# Reading a nanobody interface on a CheW-like protein

A glutamate sits in a loop of our target, offering its negatively charged side chain to nearby hydrogen-bond donors. The target is a CheW-like domain-containing protein from unclassified Candidatus Omnitrophota, and the binder is a 126-residue nanobody. None of these designs has been made or tested; structures and binding effects alike are computed.

Target sequence: MSTDTDQKAEDRASAQDLALKDIEGSVILIQGVFKPAVFNLLPKGNGNEVFVMEGRPSLESANTTCQELLGRKIRPTLIADNMAGFLFYKRLVKEVWLSYQMADEQGALCQIGGLILGVLGKRHHVPVKLYPSSEESKLMGKQRDIFYFQGVKVAPANIKGYVPLMEWLPREYITEIHA

Starting nanobody: EVQLVESGGGVVQPGGSLRLSCAASGFTFSDYSMHWVRQAPGKGPEWVSSIFSGGWATLYADSVKGRFTISRDNSKNTLYLQMNSLRPEDTALYYCARTPRFFIFGGRPKGYFDYSSQGTLVTVSS

Here is the predicted structure of the unmutated complex.
Amino acid sequence: MSTDTDQKAEDRASAQDLALKDIEGSVILIQGVFKPAVFNLLPKGNGNEVFVMEGRPSLESANTTCQELLGRKIRPTLIADNMAGFLFYKRLVKEVWLSYQMADEQGALCQIGGLILGVLGKRHHVPVKLYPSSEESKLMGKQRDIFYFQGVKVAPANIKGYVPLMEWLPREYITEIHA
Amino acid sequence: EVQLVESGGGVVQPGGSLRLSCAASGFTFSDYSMHWVRQAPGKGPEWVSSIFSGGWATLYADSVKGRFTISRDNSKNTLYLQMNSLRPEDTALYYCARTPRFFIFGGRPKGYFDYSSQGTLVTVSS
Repeated sequence: MSTDTDQKAEDRASAQDLALKDIEGSVILIQGVFKPAVFNLLPKGNGNEVFVMEGRPSLESANTTCQELLGRKIRPTLIADNMAGFLFYKRLVKEVWLSYQMADEQGALCQIGGLILGVLGKRHHVPVKLYPSSEESKLMGKQRDIFYFQGVKVAPANIKGYVPLMEWLPREYITEIHA
Repeated sequence: EVQLVESGGGVVQPGGSLRLSCAASGFTFSDYSMHWVRQAPGKGPEWVSSIFSGGWATLYADSVKGRFTISRDNSKNTLYLQMNSLRPEDTALYYCARTPRFFIFGGRPKGYFDYSSQGTLVTVSS
């Protein structure tokens, strides 16, 4: 009676295929920490999947943004910072939301990781929308901040770290900016 | 001499539309961010909308989002405000303004208006 084990494997494969198909073109990919009122603009109902970038080194998107969404009865899907390209290549993303601290004629100051998402959005013809941040951050973090993940040191001793926390997103990567 | 001359105001019924224009002269229009501001009777000035000098980004107050559209034609030195689905609370004196250095900080437009027009009255009533 090998059918039970084979059926579970087939069920997992089928569910995985359906999940990708079901969320194609439906993902709103969010990075940063936002003024709470921004989430009133999220579309309601089925067919809209909210994915949130973890946001190293601070993890503010993983913690603060996900908690705000849960308080609004929106269950986000967490994604690591280096996995965004997969979502774009699979055509899952319909728009990108980035928080920004300030903006002028040349672009906007975003949390680190905003530029990669801006480039991906432009390359894949996905709108990149900017909304106000709820926080001001420093431009640079401490070297220690990059060497730890969930309390575990991730690199050998005696190497250097480099920890920009904010970066400038040139206007060419911005589809809409909201005040 | 810097001049901003607006037009297009008038009386309109609720749900109606108006298009405001602001003709600019005496400066390089394309170097400035432009704005619409309104002042209702008995109230202070209220920012309505802004557009960056190159037209690449537009901003709206929450009270007008989805109903108003700011635009500019740098070849004609003209700023526009298309107002749709007008409501009685949109009744105000509307004027345009320019800003030499415009930026957004904390989700709010920042800069000062170094020159403003006199205004055109928009009345929304039956």

Numbering runs sequentially along each chain, without an antibody scheme. Our glutamate is target Glu105. At the start, binder Ser33 in the first antigen-binding loop, CDR1, and Ser53 in CDR2 hydrogen-bond to it, while binder Phe52 and Trp56 lie against it. CDR3 makes backbone hydrogen bonds with a target strand at Gln101 and Ala103. Each step alters the running best, initially this design.

## CDR3 along the strand

Is p.Phe105Tyr/p.Gly106Leu good or bad for binding? Good, the prediction says. Binder Tyr105 keeps the old ring's contacts with target Met102 and Glu136 and adds a hydrogen bond to Glu136, a natural partner for a hydroxyl. Binder Leu106 retains glycine's backbone bonds to target Lys35 and Gln101, and its side chain now rests against Gln101 and Glu135. Either addition could help, and this step cannot separate them. Both are carried forward.

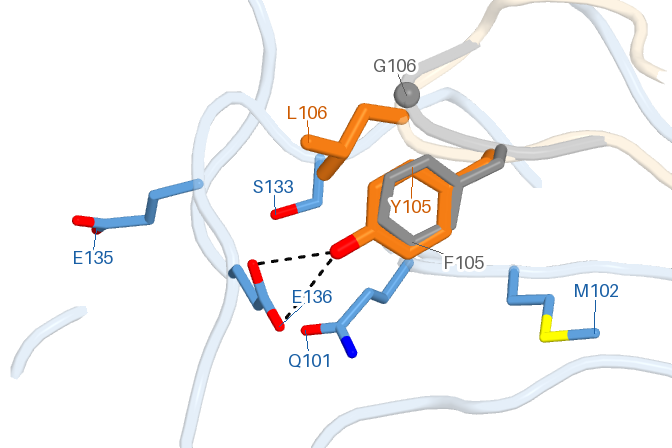
The substitutions p.Phe105Tyr/p.Gly106Leu, with old side chains gray, new ones orange, and target residues including Gln101, Met102, Glu135 and Glu136 blue. Dashes in these pictures mark polar contacts in a single prediction; the text counts only contacts that most of the models share.

## Around the acidic loop

Can p.Phe52Lys be regarded as beneficial for engaging the target? No, it is predicted to be highly detrimental. Binder Phe52 lies against target Asp104 and Glu105, so a positive charge might seem welcome, yet the lysine variant cannot be placed reliably on the target. Perhaps the broad ring supplies a shape that a flexible chain cannot. We keep phenylalanine.

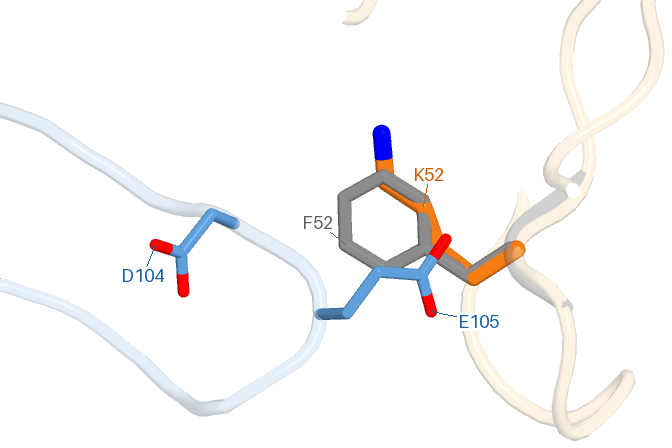
The p.Phe52Lys variant laid onto the earlier pose, beside target Asp104 and Glu105.

Is p.Ser33Met/p.Phe103Leu an improvement over the running best? No, predicted binding falls a long way. Binder Ser33 hydrogen-bonds to target Glu105, and binder Phe103 touches target Met102 and Asp104; with both replaced, no dependable binding arrangement emerges. Methionine is bulkier than serine and lacks its hydroxyl, but this pair alone cannot tell us where the fault lies. Neither is kept.

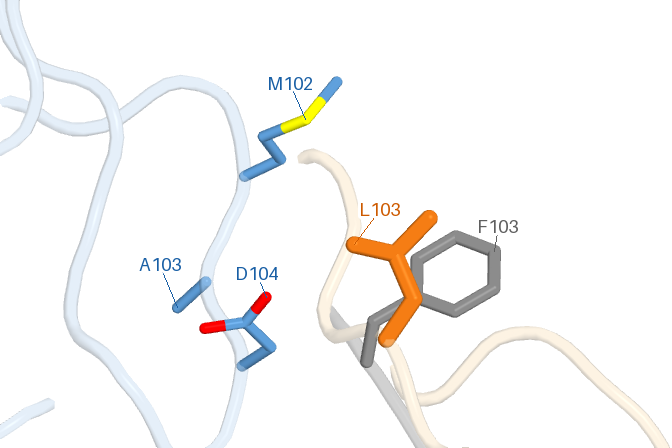
The p.Phe103Leu substitution near target Met102, Ala103 and Asp104.

Frankly, is p.Phe52His/p.Leu106Val bad news for binding? Yes, modelled binding suffers greatly. Histidine puts a smaller, more polar ring where binder Phe52 meets target Asp104 and Glu105. Valine shortens the side chain that reaches target Gln101 and Glu135. Either could weaken the packing, but the variant's placement is too uncertain to read new contacts, and the pair is dropped.

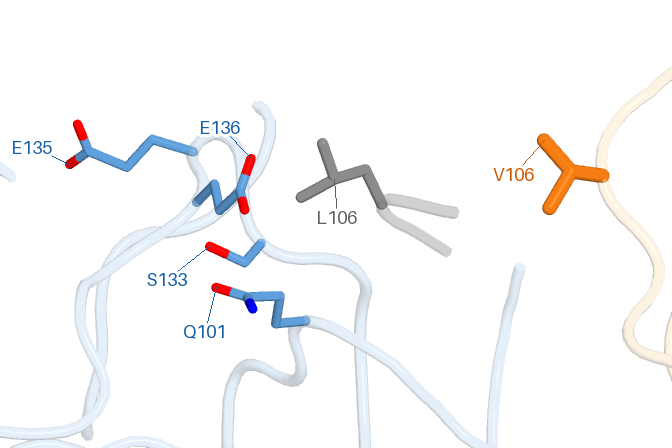
The p.Leu106Val substitution overlaid on the earlier pose, with target Gln101, Ser133, Glu135 and Glu136.

## The CDR3 contact surface

What is the net effect on binding of p.Gly107Val? A large predicted loss. Binder Gly107 only grazes target Lys35, Tyr100, Pro132 and Ala179, which might suggest a space to fill. With valine, however, the model finds no convincing fit. The space may be too tight, or the loop may need backbone angles that glycine adopts most easily. Glycine stays.

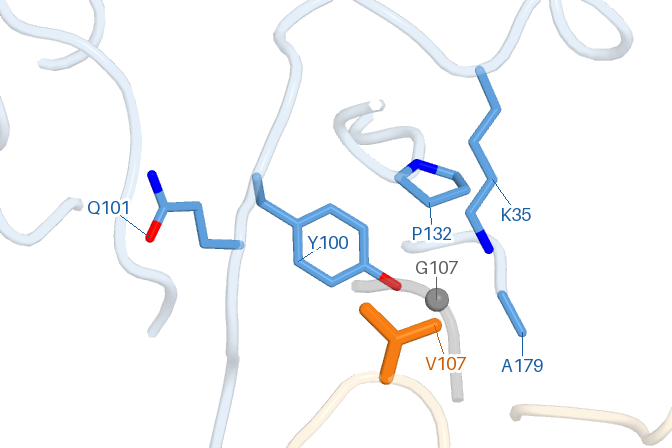
The p.Gly107Val substitution among target Lys35, Tyr100, Gln101, Pro132 and Ala179.

Good or bad for binding: p.Phe103Leu by itself? Neither, by the prediction. The binder's phenylalanine rests on target Met102 and Asp104, whereas leucine merely brushes these and Ala103, so close packing here seems dispensable. The running best is unchanged, but we can now infer that p.Ser33Met is the likely cause of the loss when the two are combined.

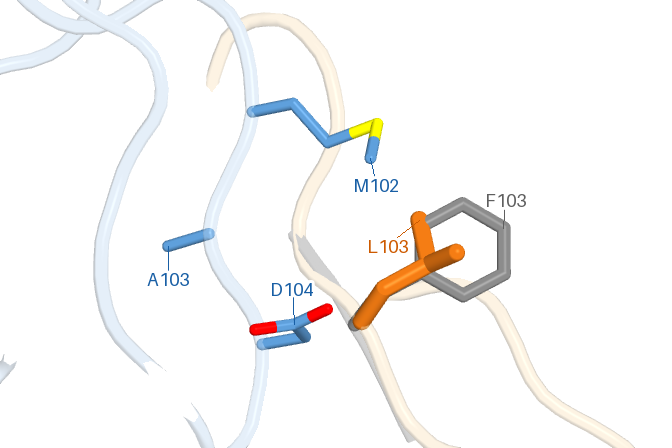
The p.Phe103Leu substitution beside target Met102, Ala103 and Asp104.

Can we call p.Ile104Arg beneficial? No, it is expected to harm binding severely. Binder Ile104 sits against target Tyr100 and Ala103, and its backbone hydrogen-bonds to that of Ala103. The arginine variant yields no trustworthy complex and is set aside. A long, charged side chain plausibly suits this nonpolar patch less well than isoleucine, whose branching also favors an extended backbone.

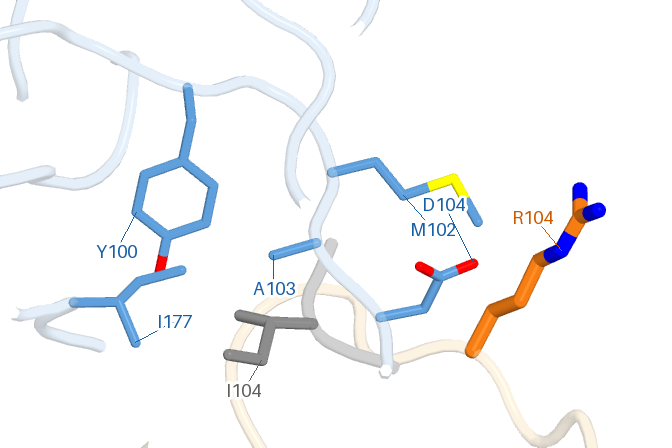
The p.Ile104Arg variant laid onto the earlier pose, near target Tyr100, Met102, Ala103, Asp104 and Ile177.

Does p.Ile104Tyr/p.Tyr105Arg improve on the running best? No, it is a major setback for predicted binding. Binder Tyr104 keeps the backbone bond to target Ala103, but its packing shifts from Tyr100 and Ala103 to Ala179. Binder Arg105 forms a salt bridge with target Glu136, replacing tyrosine's contacts there and losing those with Met102. Binder Leu106 also gains contact with target Glu136. The new interactions apparently fail to repay the lost packing, though we cannot divide the blame. Neither substitution is retained.

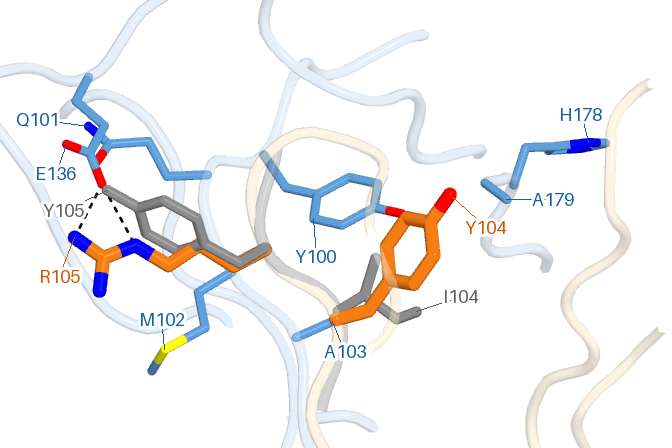
The p.Ile104Tyr/p.Tyr105Arg pair with target residues including Tyr100, Met102, Ala103, Glu136 and Ala179.

## CDR2 beside the glutamate

Is p.Gly54Ser bad news for binding? No, good news: predicted binding rises. Binder Gly54 hardly reaches target Glu105, but serine hydrogen-bonds to it through both backbone and side chain, and also bonds to target Arg171. A hydroxyl can donate and accept, which probably suits a spot between an acid and a base. Nearby, binder Trp56 gains a hydrogen bond to the backbone of target Asp104. Ser54 joins the running best.

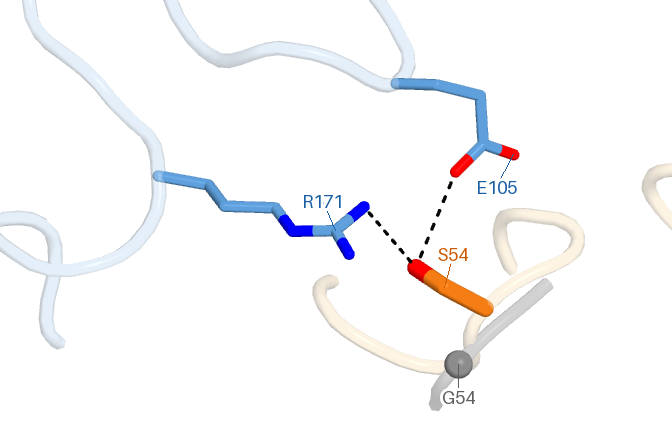
The p.Gly54Ser substitution with target Glu105 and Arg171.

## CDR3 and the rim of the site

What net effect does p.Gly107Lys have on binding? A heavy loss, as computed. In place of glycine's glancing contacts, lysine settles against target Pro132. Meanwhile binder Leu106 loses its backbone bond to target Lys35 and its packing against Gln101. Binder Arg108 is no longer near the like charge of target Lys35, but any relief is evidently insufficient. The added side chain seems to dislodge its neighbors, so we keep glycine.

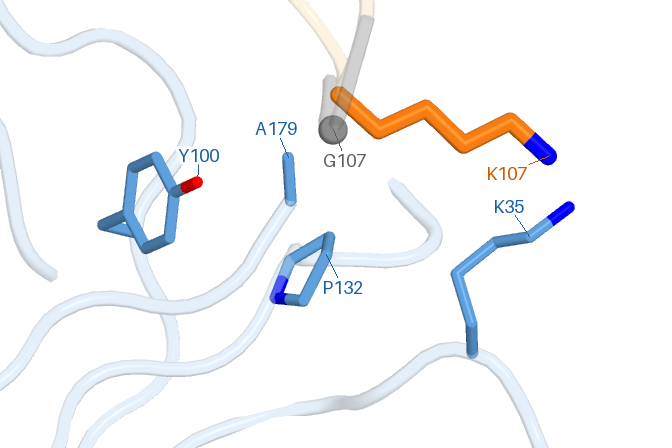
The p.Gly107Lys substitution among target Lys35, Tyr100, Pro132 and Ala179.

Is p.Phe103Leu/p.Arg108Ile good or bad for binding? Neither: the prediction is about level. Binder Leu103 trades the ring's packing against target Met102 and Asp104 for faint contact with Ala103 and Asp104. Binder Ile108 removes the positive charge near target Lys35 but finds no lasting partner. Since leucine alone is also neutral, that apparent repulsion probably costs little. The running best stands.

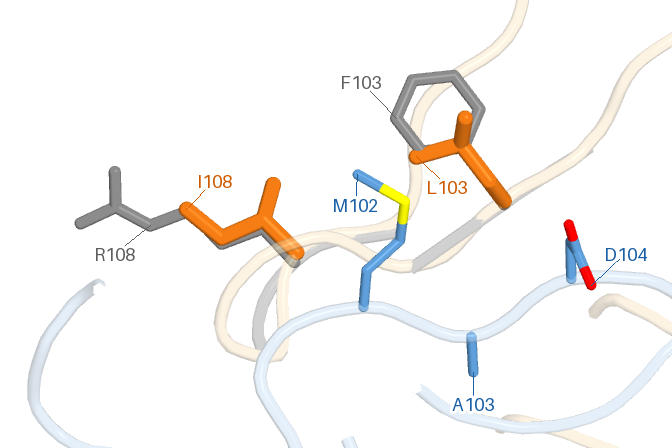
The p.Phe103Leu/p.Arg108Ile pair with target Met102, Ala103 and Asp104.

Can p.Ala57Gly/p.Gly107Ser be counted as beneficial? No, it is strongly detrimental to modelled binding. Binder position 57, in CDR2, just skims target Ile177 before and after. Binder Ser107 grazes target Lys35 and Pro132, but no longer Tyr100 or Ala179. Binder Leu106 gains contact with target Glu136 while again losing its Lys35 bond and Gln101 packing. The resemblance to the lysine variant suggests that even serine disturbs this loop, although p.Ala57Gly may contribute. Both are discarded.

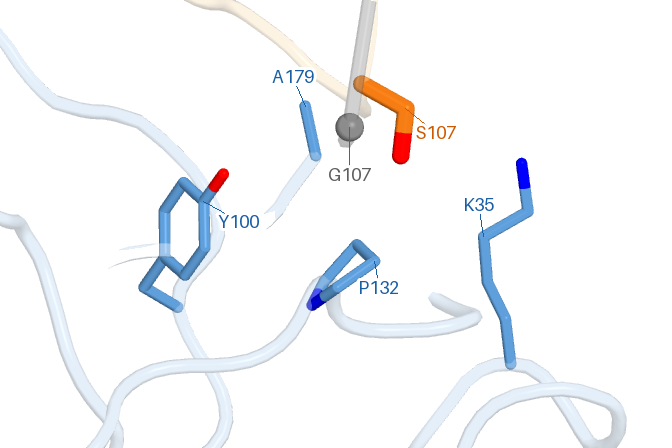
The p.Gly107Ser substitution near target Lys35, Tyr100, Pro132 and Ala179.

Is p.Ile104Gln/p.Gly107Ile an improvement on the running best? No, it is predicted to bind far less well. Glutamine brings a polar amide to the patch formed by target Tyr100 and Ala103, and isoleucine adds bulk where glycine skirts target Lys35 and Pro132. Both echo earlier losses, but without a reliable structure or separate variants we cannot weigh them. Neither goes forward.

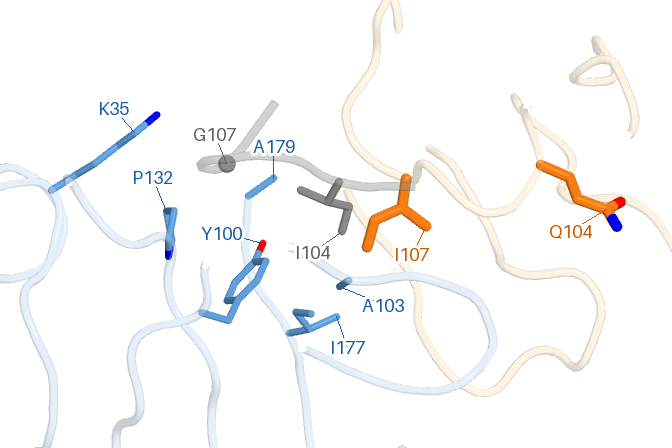
The p.Ile104Gln/p.Gly107Ile variant overlaid on the earlier pose, with target residues including Lys35, Tyr100, Ala103 and Pro132.

Plainly put, does p.Phe103Ile spell trouble for binding? No, the predicted effect is neutral. Isoleucine preserves the ring's contact with target Met102 and gives up the one with Asp104. As with leucine, a smaller hydrophobic side chain appears adequate here. The running best retains Phe103.

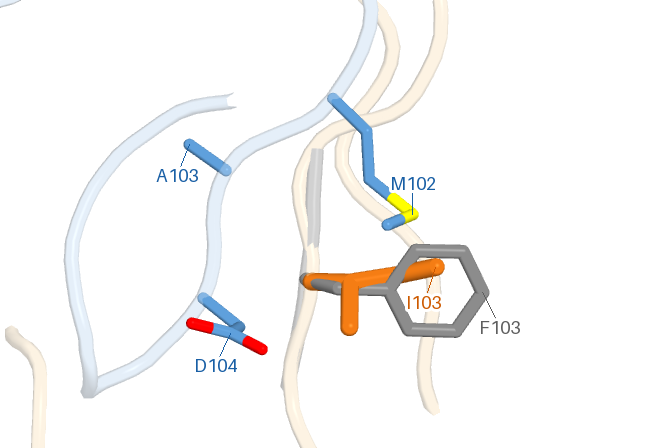
The p.Phe103Ile substitution beside target Met102, Ala103 and Asp104.

What is the net effect of the reversion p.Tyr105Phe? Essentially none on predicted binding. Removing the hydroxyl removes the hydrogen bond to target Glu136, but the ring lies against that residue instead. This suggests that binder Leu106 supplies most of the gain in our first step, although the design has since acquired Ser54. Tyr105 remains.

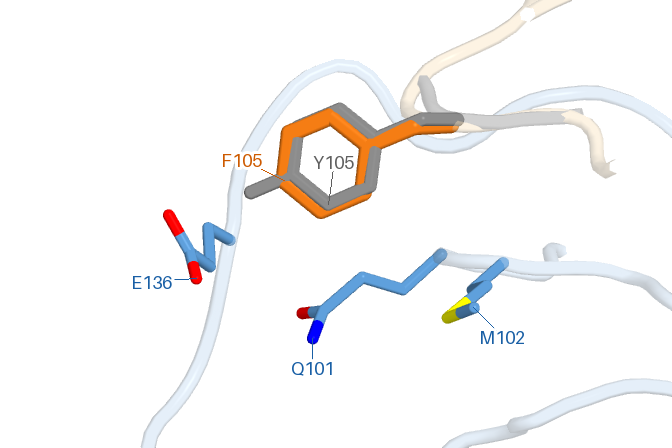
The p.Tyr105Phe substitution with target Gln101, Met102 and Glu136.

Good or bad for binding: p.Pro109Leu? Good, according to the prediction. Binder Pro109 has no consistent target contact, and leucine only brushes target Ala179. Binder Arg108 also ceases to sit near target Lys35, though removing that charge brings no gain in the earlier pair. These contacts do not really explain the result; releasing proline's backbone constraint may let CDR3 settle better. Leu109 is carried forward.

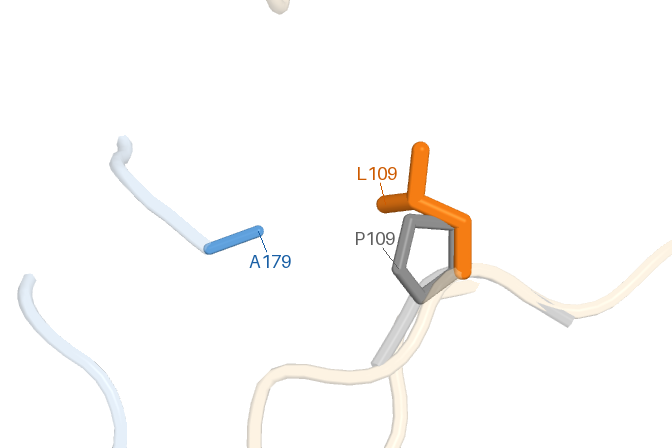
The p.Pro109Leu substitution near target Ala179.

## The whole interface

The best design overall carries p.Gly54Ser/p.Phe105Tyr/p.Gly106Leu/p.Pro109Leu and is predicted to bind far better than the start.

Final sequence: EVQLVESGGGVVQPGGSLRLSCAASGFTFSDYSMHWVRQAPGKGPEWVSSIFSSGWATLYADSVKGRFTISRDNSKNTLYLQMNSLRPEDTALYYCARTPRFFIYLGRLKGYFDYSSQGTLVTVSS

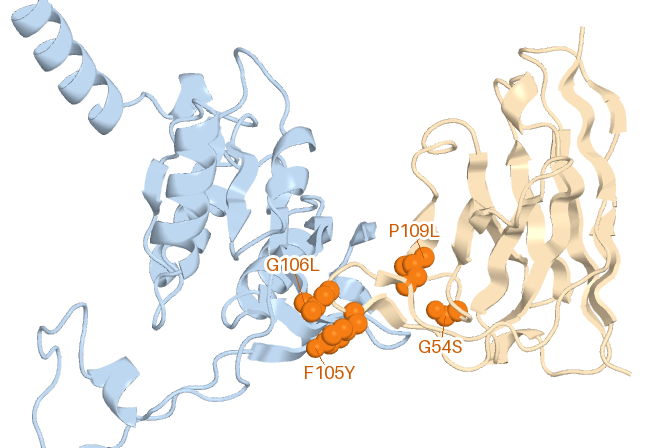
The final complex, with the target pale blue, the binder pale orange and side chains that differ from the start as orange spheres.

So what does this target want? Around its Glu105, the predictions favor small hydroxyl side chains framed by aromatic rings: binder Ser53 and Ser54, with Phe52 and Trp56. The tryptophan also covers target Gly107, Arg171, Ile174 and Ile177, and binder Leu59 meets target Ile177 and His178. The case for binder Ser53, Trp56 and Leu59 rests on contacts alone, since none is varied.

Along the target strand, the predictions favor backbone hydrogen bonds supported by hydrophobic packing from binder Ile104 and Leu106. Binder position 105 accepts tyrosine or phenylalanine, 103 tolerates phenylalanine, leucine or isoleucine, and 109 does better with leucine than proline.

They argue against any side chain at binder Gly107, against positive charge in place of Phe52 or Ile104, and probably against bulk at Ser33. Although this site is rich in acidic residues, the predicted gains all come from uncharged side chains.